# Side-chain replacements in a minibinder against a Leptotrichia Sel1 repeat protein

Target, a Sel1 repeat protein from Leptotrichia: MKKWIYILFASLLLAACSKTDSGYDALEKGLIGILEKKDYEYIMKNINDSAKAGNEDVYGLAYTYLAENGTMFFNKYMKKSKGIAEYYQALLLQQTNGDETQILDLLESATKQGNIKAYYMIGNIYENKLEFTKAQEYLKKGKDAGEIYALYSYEYNKNLMNFYKRIEELNKS

Starting binder: MAADIFRRMIKKRFEKRRDRNIKRFEEMSSGLSPEEREEFLEELMEFLEKQLEMFEEIEEEEEEEEERRRRR

Here is the predicted structure of the unmutated complex.
């Protein structure tokens, strides 16, 4: 068994022990079931029970366990997970070269439901397209909402934009 | 562990971001001298590396903050 799976297991188990039981018992059973190679049905019953109880950490486990097969699970919890299912479905589509418009729509929906991590992701998408003004708009929203990666990326994005402006100006000479 | 997965995701995005910026730089720098192109490329690579270092520092600060809370 790969060493990183044991490290992932220990980290999630510590989180389960340190929180009130909002679905953490089921999360733990799902994680242990994965490590003990129990049936898919047993594992998914516990993952679903955790999500139904309102647990927010189960989506990261589901993303890791289901990988490219996660779409049905994330669709089930759309608009019921404070934008977390939308966020992970968008990540899944990115990894499988999915439609960018659909990815952005999911991330926008996640922001409207309070998932501030989606601001950084939207900013990244526009930065990768070299649309720096739009990237800065979303990174600023994430910064203002307290999302730490957006906070530090906002000034960096402005510096990258200015870098390309300097090159553009030299080319006009 | 969750931080480790997030760190791997950040590194993967850094590599994609690096490749896109190098490609755009090559397209935009065709009118520059070879010396100018090399100077700007070095600056671009430093920008990209500083972002990765900054994200690694964020993870270290969060680990230190969590440790301090445990002591209370």
């Amino acid at each position: 068994m790969k060493k990183w799976i044991y490290i992932l297991f220990a980290s999630l188990l510590l989180a389960a022990c340190s929180k009130t039981d909002s679905g953490y018992d089921a999360l733990e059973k799902g994680l242990i079931g994965i490590l003990e190679k129990k049936d898919y049905e047993y594992i998914m019953k516990n993952i679903n029970d955790s999500a139904k109880a309102g647990n927010e950490d189960v989506y990261g486990l589901a993303y890791t366990y289901l990988a490219e097969n996660g779409t049905m699970f994330f669709n089930k919890y759309m608009k019921k997970s404070k934008g977390i299912a939308e966020y992970y479905q968008a990540l899944l589509l990115q990894q499988t070269n999915g439609d960018e418009t659909q990815i952005l729509d999911l991330l926008e929906s996640a922001t409207k439901q309070g998932n501030i991590k989606a601001y950084y992701m939207i900013g990244n998408i526009y930065e990768n397209k070299l649309e720096f003004t739009k990237a800065q708009e979303y990174l600023k929203k994430g910064k203002d909402a307290g999302e730490i990666y957006a906070l530090y990326s906002y000034e960096y994005n402005k510096n990258l934009m200015n870098f390309y402006k300097r090159i553009e100006e030299l080319n006009k000479s | 562990m969750a931080a480790d997965i997030f760190r791997r995701m950040i590194k993967k995005r850094f590599e994609k971001r690096r490749d896109r910026n190098i490609k755009r730089f090559e397209e935009m720098s065709s009118g520059l001298s070879p010396e100018e192109r090399e100077e700007f490329l070095e600056e671009l690579m430093e920008f990209l590396e500083k972002q990765l270092e900054m994200f690694e520092e964020i993870e270290e600060e969060e680990e230190e903050e969590e440790e301090r809370r445990r002591r209370r």

All structures and binding effects described here were computed, and none has been tested experimentally.

## R8Y, N21W, E43L and L44M

In silico, this candidate's affinity declined relative to the starting binder, the initial parent sequence. In the parent, binder Arg8 grazed target Trp4, Asn21 touched target Leu160 and hydrogen-bonded to Tyr164, and Glu43 and Leu44 lay against target Phe163, with Glu43 also forming a salt bridge to Arg166. The candidate could not be placed reliably. Losing those polar interactions or accommodating a bulky tryptophan may have hurt, but no replacement could be singled out.

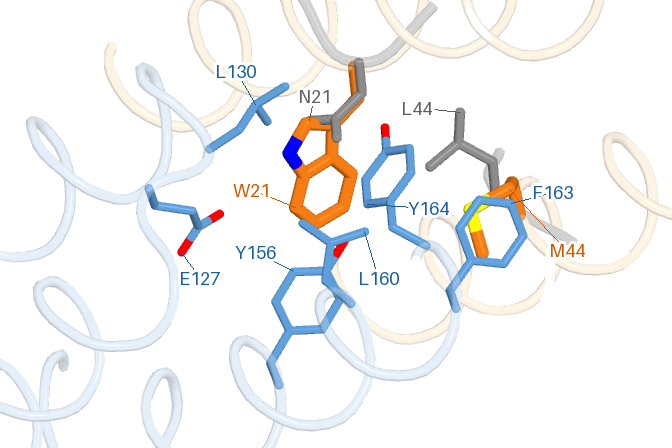
N21W and L44M, overlaid on the parent's pose near target Leu160, Phe163 and Tyr164, with old side chains gray, new ones orange and target residues blue. Only one of the repeated predictions is pictured each time, with dashes for its possible hydrogen bonds; some don't hold up in repeat predictions, and the text doesn't count them.

## F25Y

The modeled complex suggested that F25Y left binding essentially unchanged. Either ring, in the binder's first helix, rested against target Phe163 and Ile167, so the hydroxyl apparently added little at this hydrophobic patch. A few contacts elsewhere lapsed, and the parent sequence stayed.

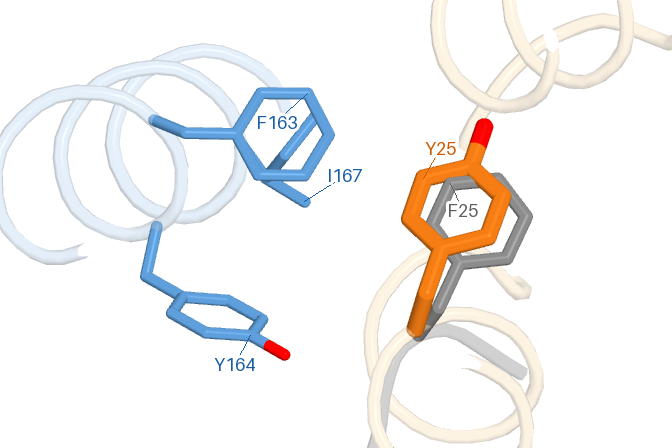
F25Y beside target Phe163, Tyr164 and Ile167.

## M1R

With M1R, predicted recognition of the target was intact. Met1, at the binder's N-terminus, had leaned on target Leu8, whereas arginine only brushed Ile7. That terminal contact probably contributed little, and the replacement was not adopted.

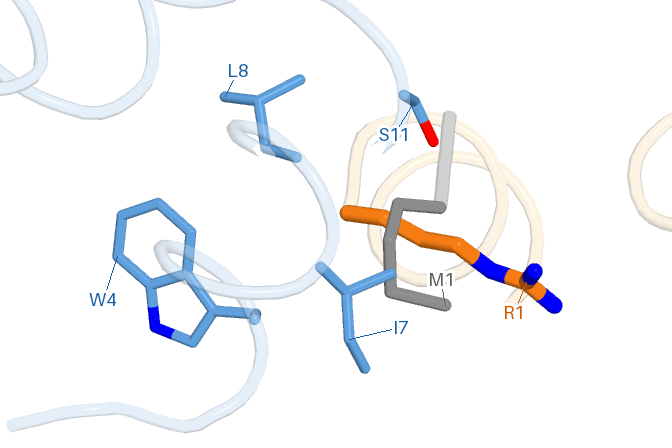
M1R near target Trp4, Ile7, Leu8 and Ser11.

## S29T and M54Y

In this binder, S29T with M54Y reduced predicted binding. Binder Ser29 had no persistent partner on the target, while Met54, in the second helix, lay against target Tyr152. No dependable pose emerged for the candidate, which was dropped. A rigid ring might have crowded Tyr152, or the β-branched threonine might have strained the first helix.

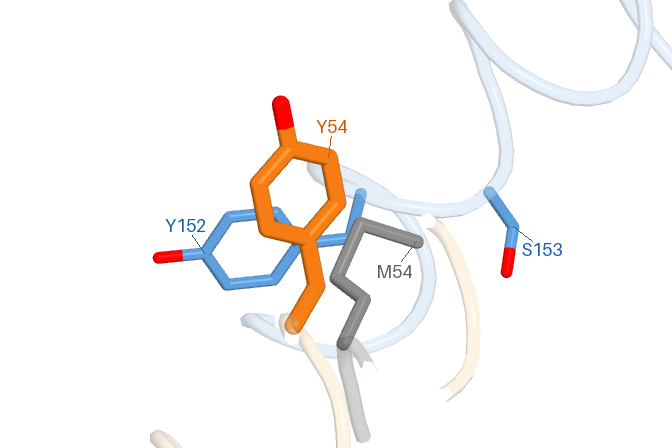
M54Y beside target Tyr152 and Ser153.

## F40Y

With F40Y, the computed association with the target was stronger than in the parent sequence. In the second helix, binder Phe40 had touched target Phe163, Arg166, Ile167 and Leu170, and tyrosine kept all but Arg166. Elsewhere, a backbone hydrogen bond to target Asn171 moved from binder Met28 to Gly31, and Arg17 lost contact with target Tyr156. These shifts did not clearly explain the gain. The candidate became the parent.

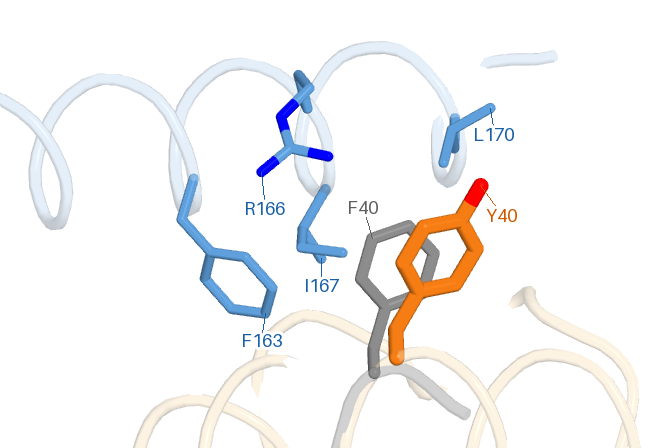
F40Y among target Phe163, Arg166, Ile167 and Leu170.

## R13Q

R13Q was expected to bind the target more tightly than the parent sequence. Binder Arg13, in the first helix, had hydrogen-bonded to target Gln94 and lain against Met121; glutamine instead hydrogen-bonded to Asn124. A shorter, neutral amide may have suited these uncharged neighbors better, since a charged group is costly to bury without a countercharge. The replacement was carried forward.

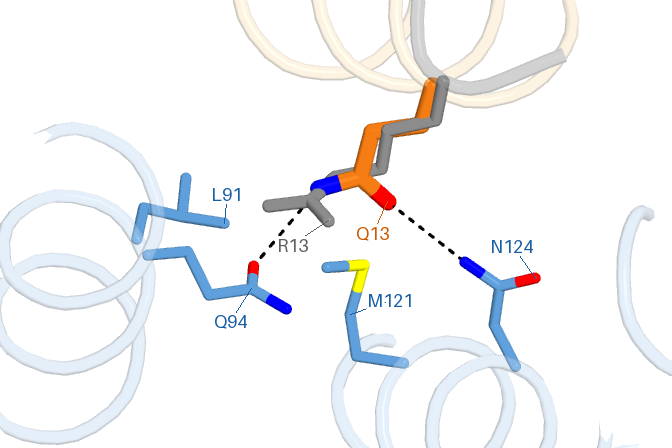
R13Q with target Leu91, Gln94, Met121 and Asn124.

## F47I

In silico, the F47I candidate's affinity improved over the parent sequence. Binder Phe47 had touched target Asn159 and Phe163, and isoleucine reached Tyr156 and Leu160 as well. Neighboring binder Leu48 also met Tyr156, while Arg17 gained a hydrogen bond to target Tyr120. The compact, branched side chain plausibly let the second helix settle more snugly onto this largely hydrophobic surface. Ile47 was kept.

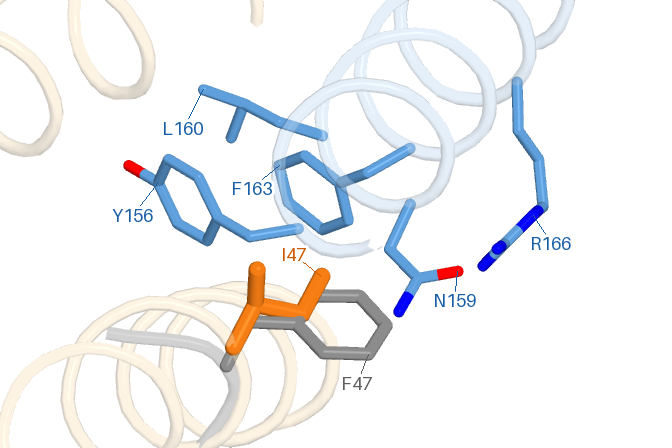
F47I against target Tyr156, Asn159, Leu160 and Phe163.

## L48E and F55Y

Modeling suggested that L48E with F55Y did not appreciably change binding. Binder Glu48 preserved leucine's contact with target Tyr156 and added a hydrogen bond to it. Binder Tyr55 stayed against target Tyr149 and exchanged phenylalanine's packing with Tyr120 for a hydrogen bond. The new bonds may only have repaid the cost of stripping water from polar groups, and binder Met1 and Ile5 also lost contacts. Neither replacement was retained.

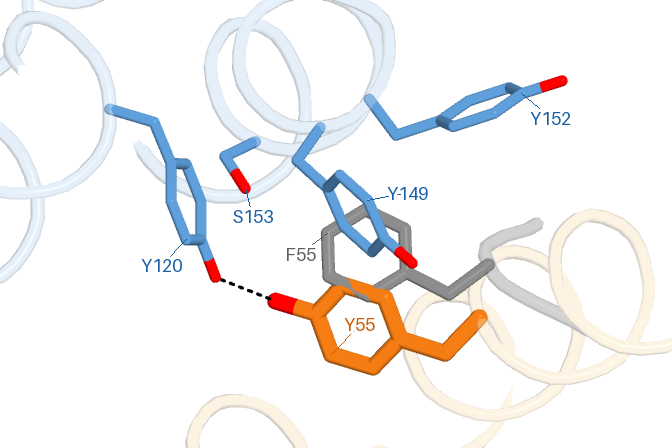
F55Y near target Tyr120, Tyr149, Tyr152 and Ser153.

## Y40L

Predicted recognition of the target held steady with Y40L. Leucine touched only target Phe163, giving up tyrosine's reach to Ile167 and Leu170. However, binder Met28 picked up Ile167 and Arg24 hydrogen-bonded to the backbone of target Asn128, perhaps offsetting this and other losses. A ring seemed dispensable at position 40, though the parent sequence kept Tyr40.

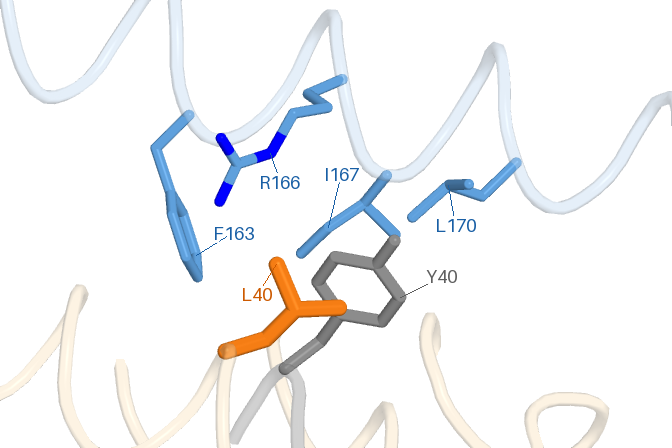
Y40L beside target Phe163, Arg166, Ile167 and Leu170.

## A3E and Q51I

Together, A3E and Q51I lowered the binder's predicted affinity. Binder Ala3 had no regular target contact, and glutamate there formed a salt bridge with target Lys117. Binder Gln51 had hydrogen-bonded to target Ser153 while lying against Tyr156; isoleucine touched Tyr152 and Tyr156 but could not make that bond. Its loss was a plausible cause, although the replacements were not separated. Both were discarded.

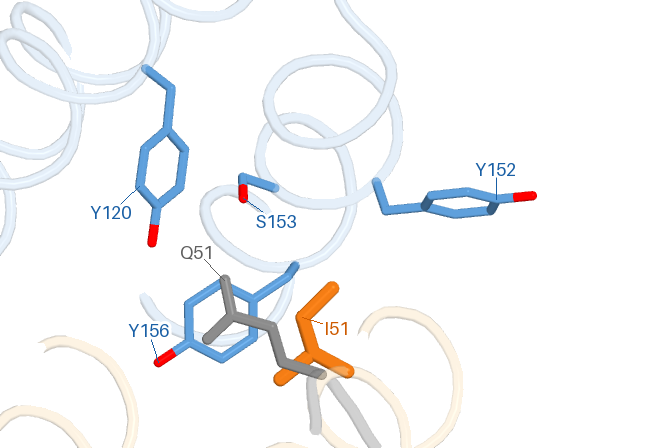
Q51I among target Tyr120, Tyr152, Ser153 and Tyr156.

## R17N, Y40L, M54Q and R70M

This candidate's modeled hold on the target was firmer than that of the parent sequence. Binder Arg17 had hydrogen-bonded to target Tyr120 and Asn124, formed a salt bridge with Glu127 and touched Tyr156; asparagine kept only the Asn124 bond. Binder Leu40 retained tyrosine's contacts with target Phe163 and Leu170, but not Ile167. Gln54 lay against target Tyr152 as methionine had. Near the binder's C-terminus, Met70 reached target Leu14, where arginine had found no lasting partner.

That hydrophobic contact may have helped, and the salt bridge was evidently expendable in this setting. Y40L alone had been neutral, but the gain could not be assigned to any one replacement. All four entered the parent.

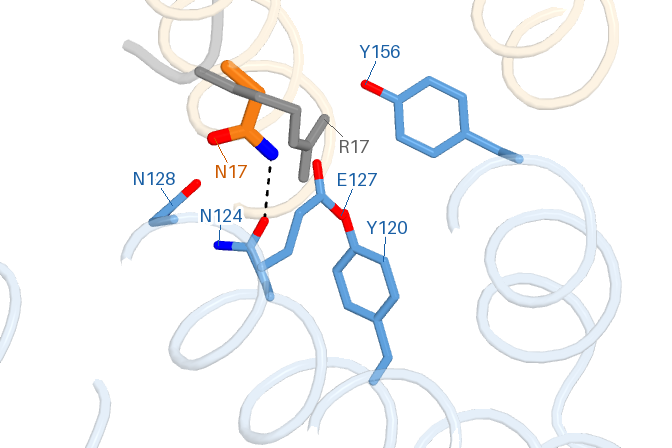
R17N with target Tyr120, Asn124, Glu127, Asn128 and Tyr156.

## R20E, L32I, L44S and Q51V

This candidate was expected to bind far more weakly than the parent sequence. In the parent, binder Arg20 hydrogen-bonded to target Asn128, Leu32 in the connecting loop rested on target Leu170 and Asn171, Leu44 met target Phe163, and Gln51 bonded to target Ser153. The candidate had no trustworthy pose and was set aside. Reversing a charge, shrinking a hydrophobic side chain to serine and again removing the Gln51 amide could each have contributed, as could the altered loop.

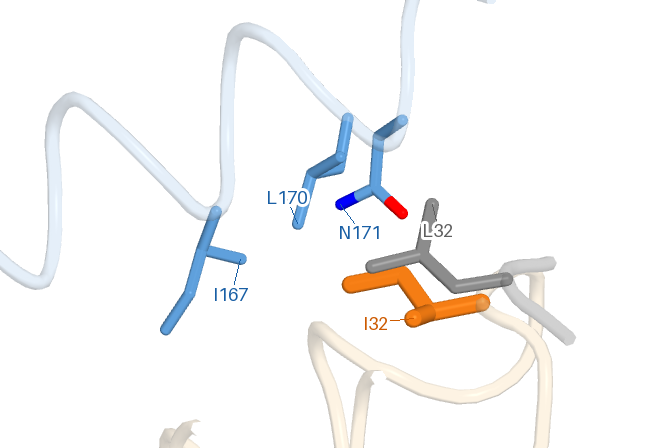
L32I near target Ile167, Leu170 and Asn171.

## F6H and L44M

In silico, affinity rose above that of the parent sequence with F6H and L44M. Binder Phe6 had sat among target Tyr87, Lys117, Tyr120, Glu147 and Tyr149. Histidine kept much of that packing, traded Tyr120 for Met121, and hydrogen-bonded to Tyr87 and Glu147. Binder Met44 touched target Phe163, as leucine had. Elsewhere, binder Arg7, Met9 and Gln13 gained contacts with target Tyr149, Gln95 and Met121, respectively. A polar ring seemed well matched to the mixed pocket around position 6, although Met44 may have shared the credit. Both were carried forward.

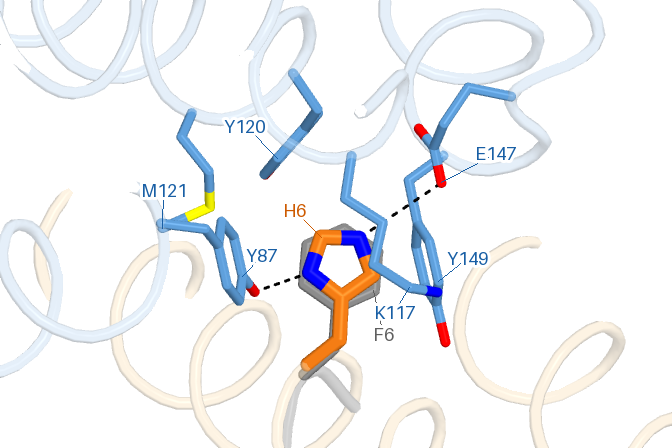
F6H among target Tyr87, Lys117, Tyr120, Met121, Glu147 and Tyr149.

## H6K

The modeled complex indicated that H6K loosened binding. Binder Lys6 kept only the contact with target Tyr149, losing histidine's hydrogen bonds to Tyr87 and Glu147 and the rest of its packing. Binder Gln13 also lost a hydrogen bond to target Gln94. A flexible, charged chain probably filled the pocket less well than a flat ring, and target Lys117 may have repelled it. The parent sequence kept His6.

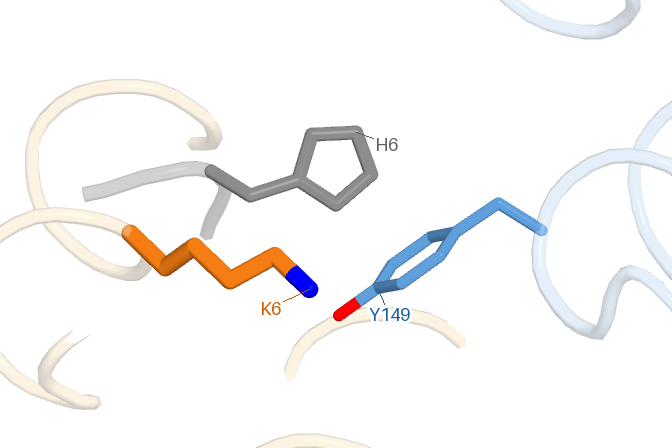
H6K beside target Tyr149, with the old binder superimposed on the new pose.

## E62D

With E62D, computed recognition of the target was much as before. Binder Glu62, in the second helix, had only skimmed target Tyr149, and the shorter aspartate made no sustained contact. The position appeared peripheral, and the parent sequence was left unchanged.

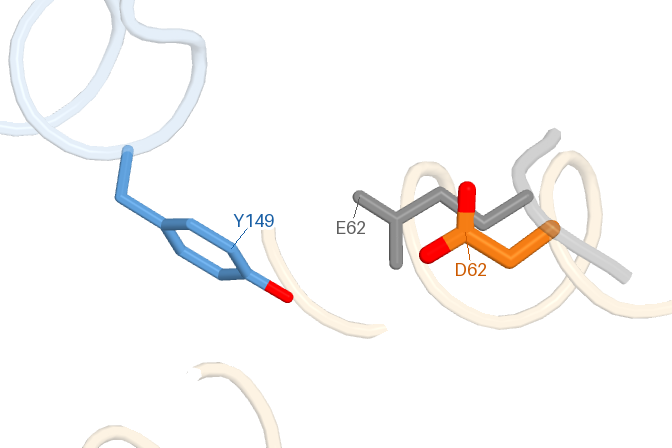
E62D near target Tyr149.

## The resulting design

The best design came from the F6H and L44M candidate. It had a confidently modeled interface and was predicted to bind far better than the starting binder, from which it differed by F6H, R13Q, R17N, F40L, L44M, F47I, M54Q and R70M.

Final binder: MAADIHRRMIKKQFEKNRDRNIKRFEEMSSGLSPEEREELLEEMMEILEKQLEQFEEIEEEEEEEEERRMRR

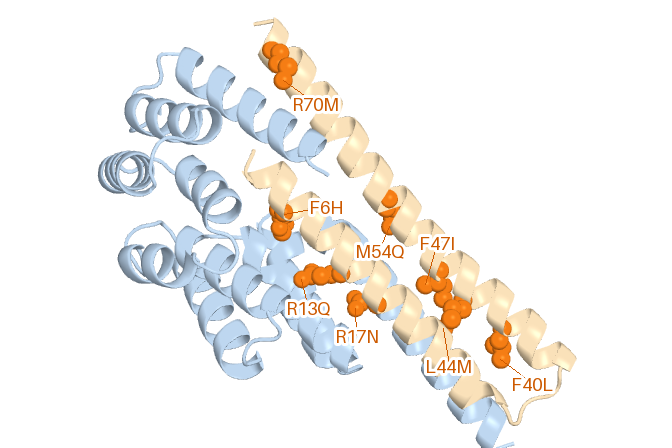
The final complex, with the target pale blue, the binder pale orange and side chains that differ from the start as orange spheres.

## What the predictions favor against this target

The predictions favor hydrophobic coverage of target Tyr156, Phe163, Ile167 and Leu170, supplied by binder positions 25, 28, 32, 40, 44, 47 and 48. Isoleucine outperformed phenylalanine at 47, while tyrosine outperformed it at 40, where leucine served about as well as tyrosine. Binder Phe55 and Ile58 extended this packing to target Tyr149, and Ile5 and Met9 covered target Tyr88 and Leu91.

Polar sites appeared to prefer compact hydrogen-bonding groups: histidine at binder position 6 for target Tyr87 and Glu147, and glutamine at 13 for target Gln94 and Asn124. Asparagine at 17, facing target Asn124 and Asn128, and methionine at 70, against target Leu14, were supported only as part of a combination.

The models argue against lysine at binder position 6. Less certainly, since these changes came in groups, they discourage bulky rings at 21 and 54, serine at 44, and removing the polar links from binder Arg20, Glu43 and Gln51 to target Asn128, Arg166 and Ser153, respectively. The replacements at binder positions 1 and 62 mattered little, and an added hydrogen bond or salt bridge did not guarantee better predicted binding.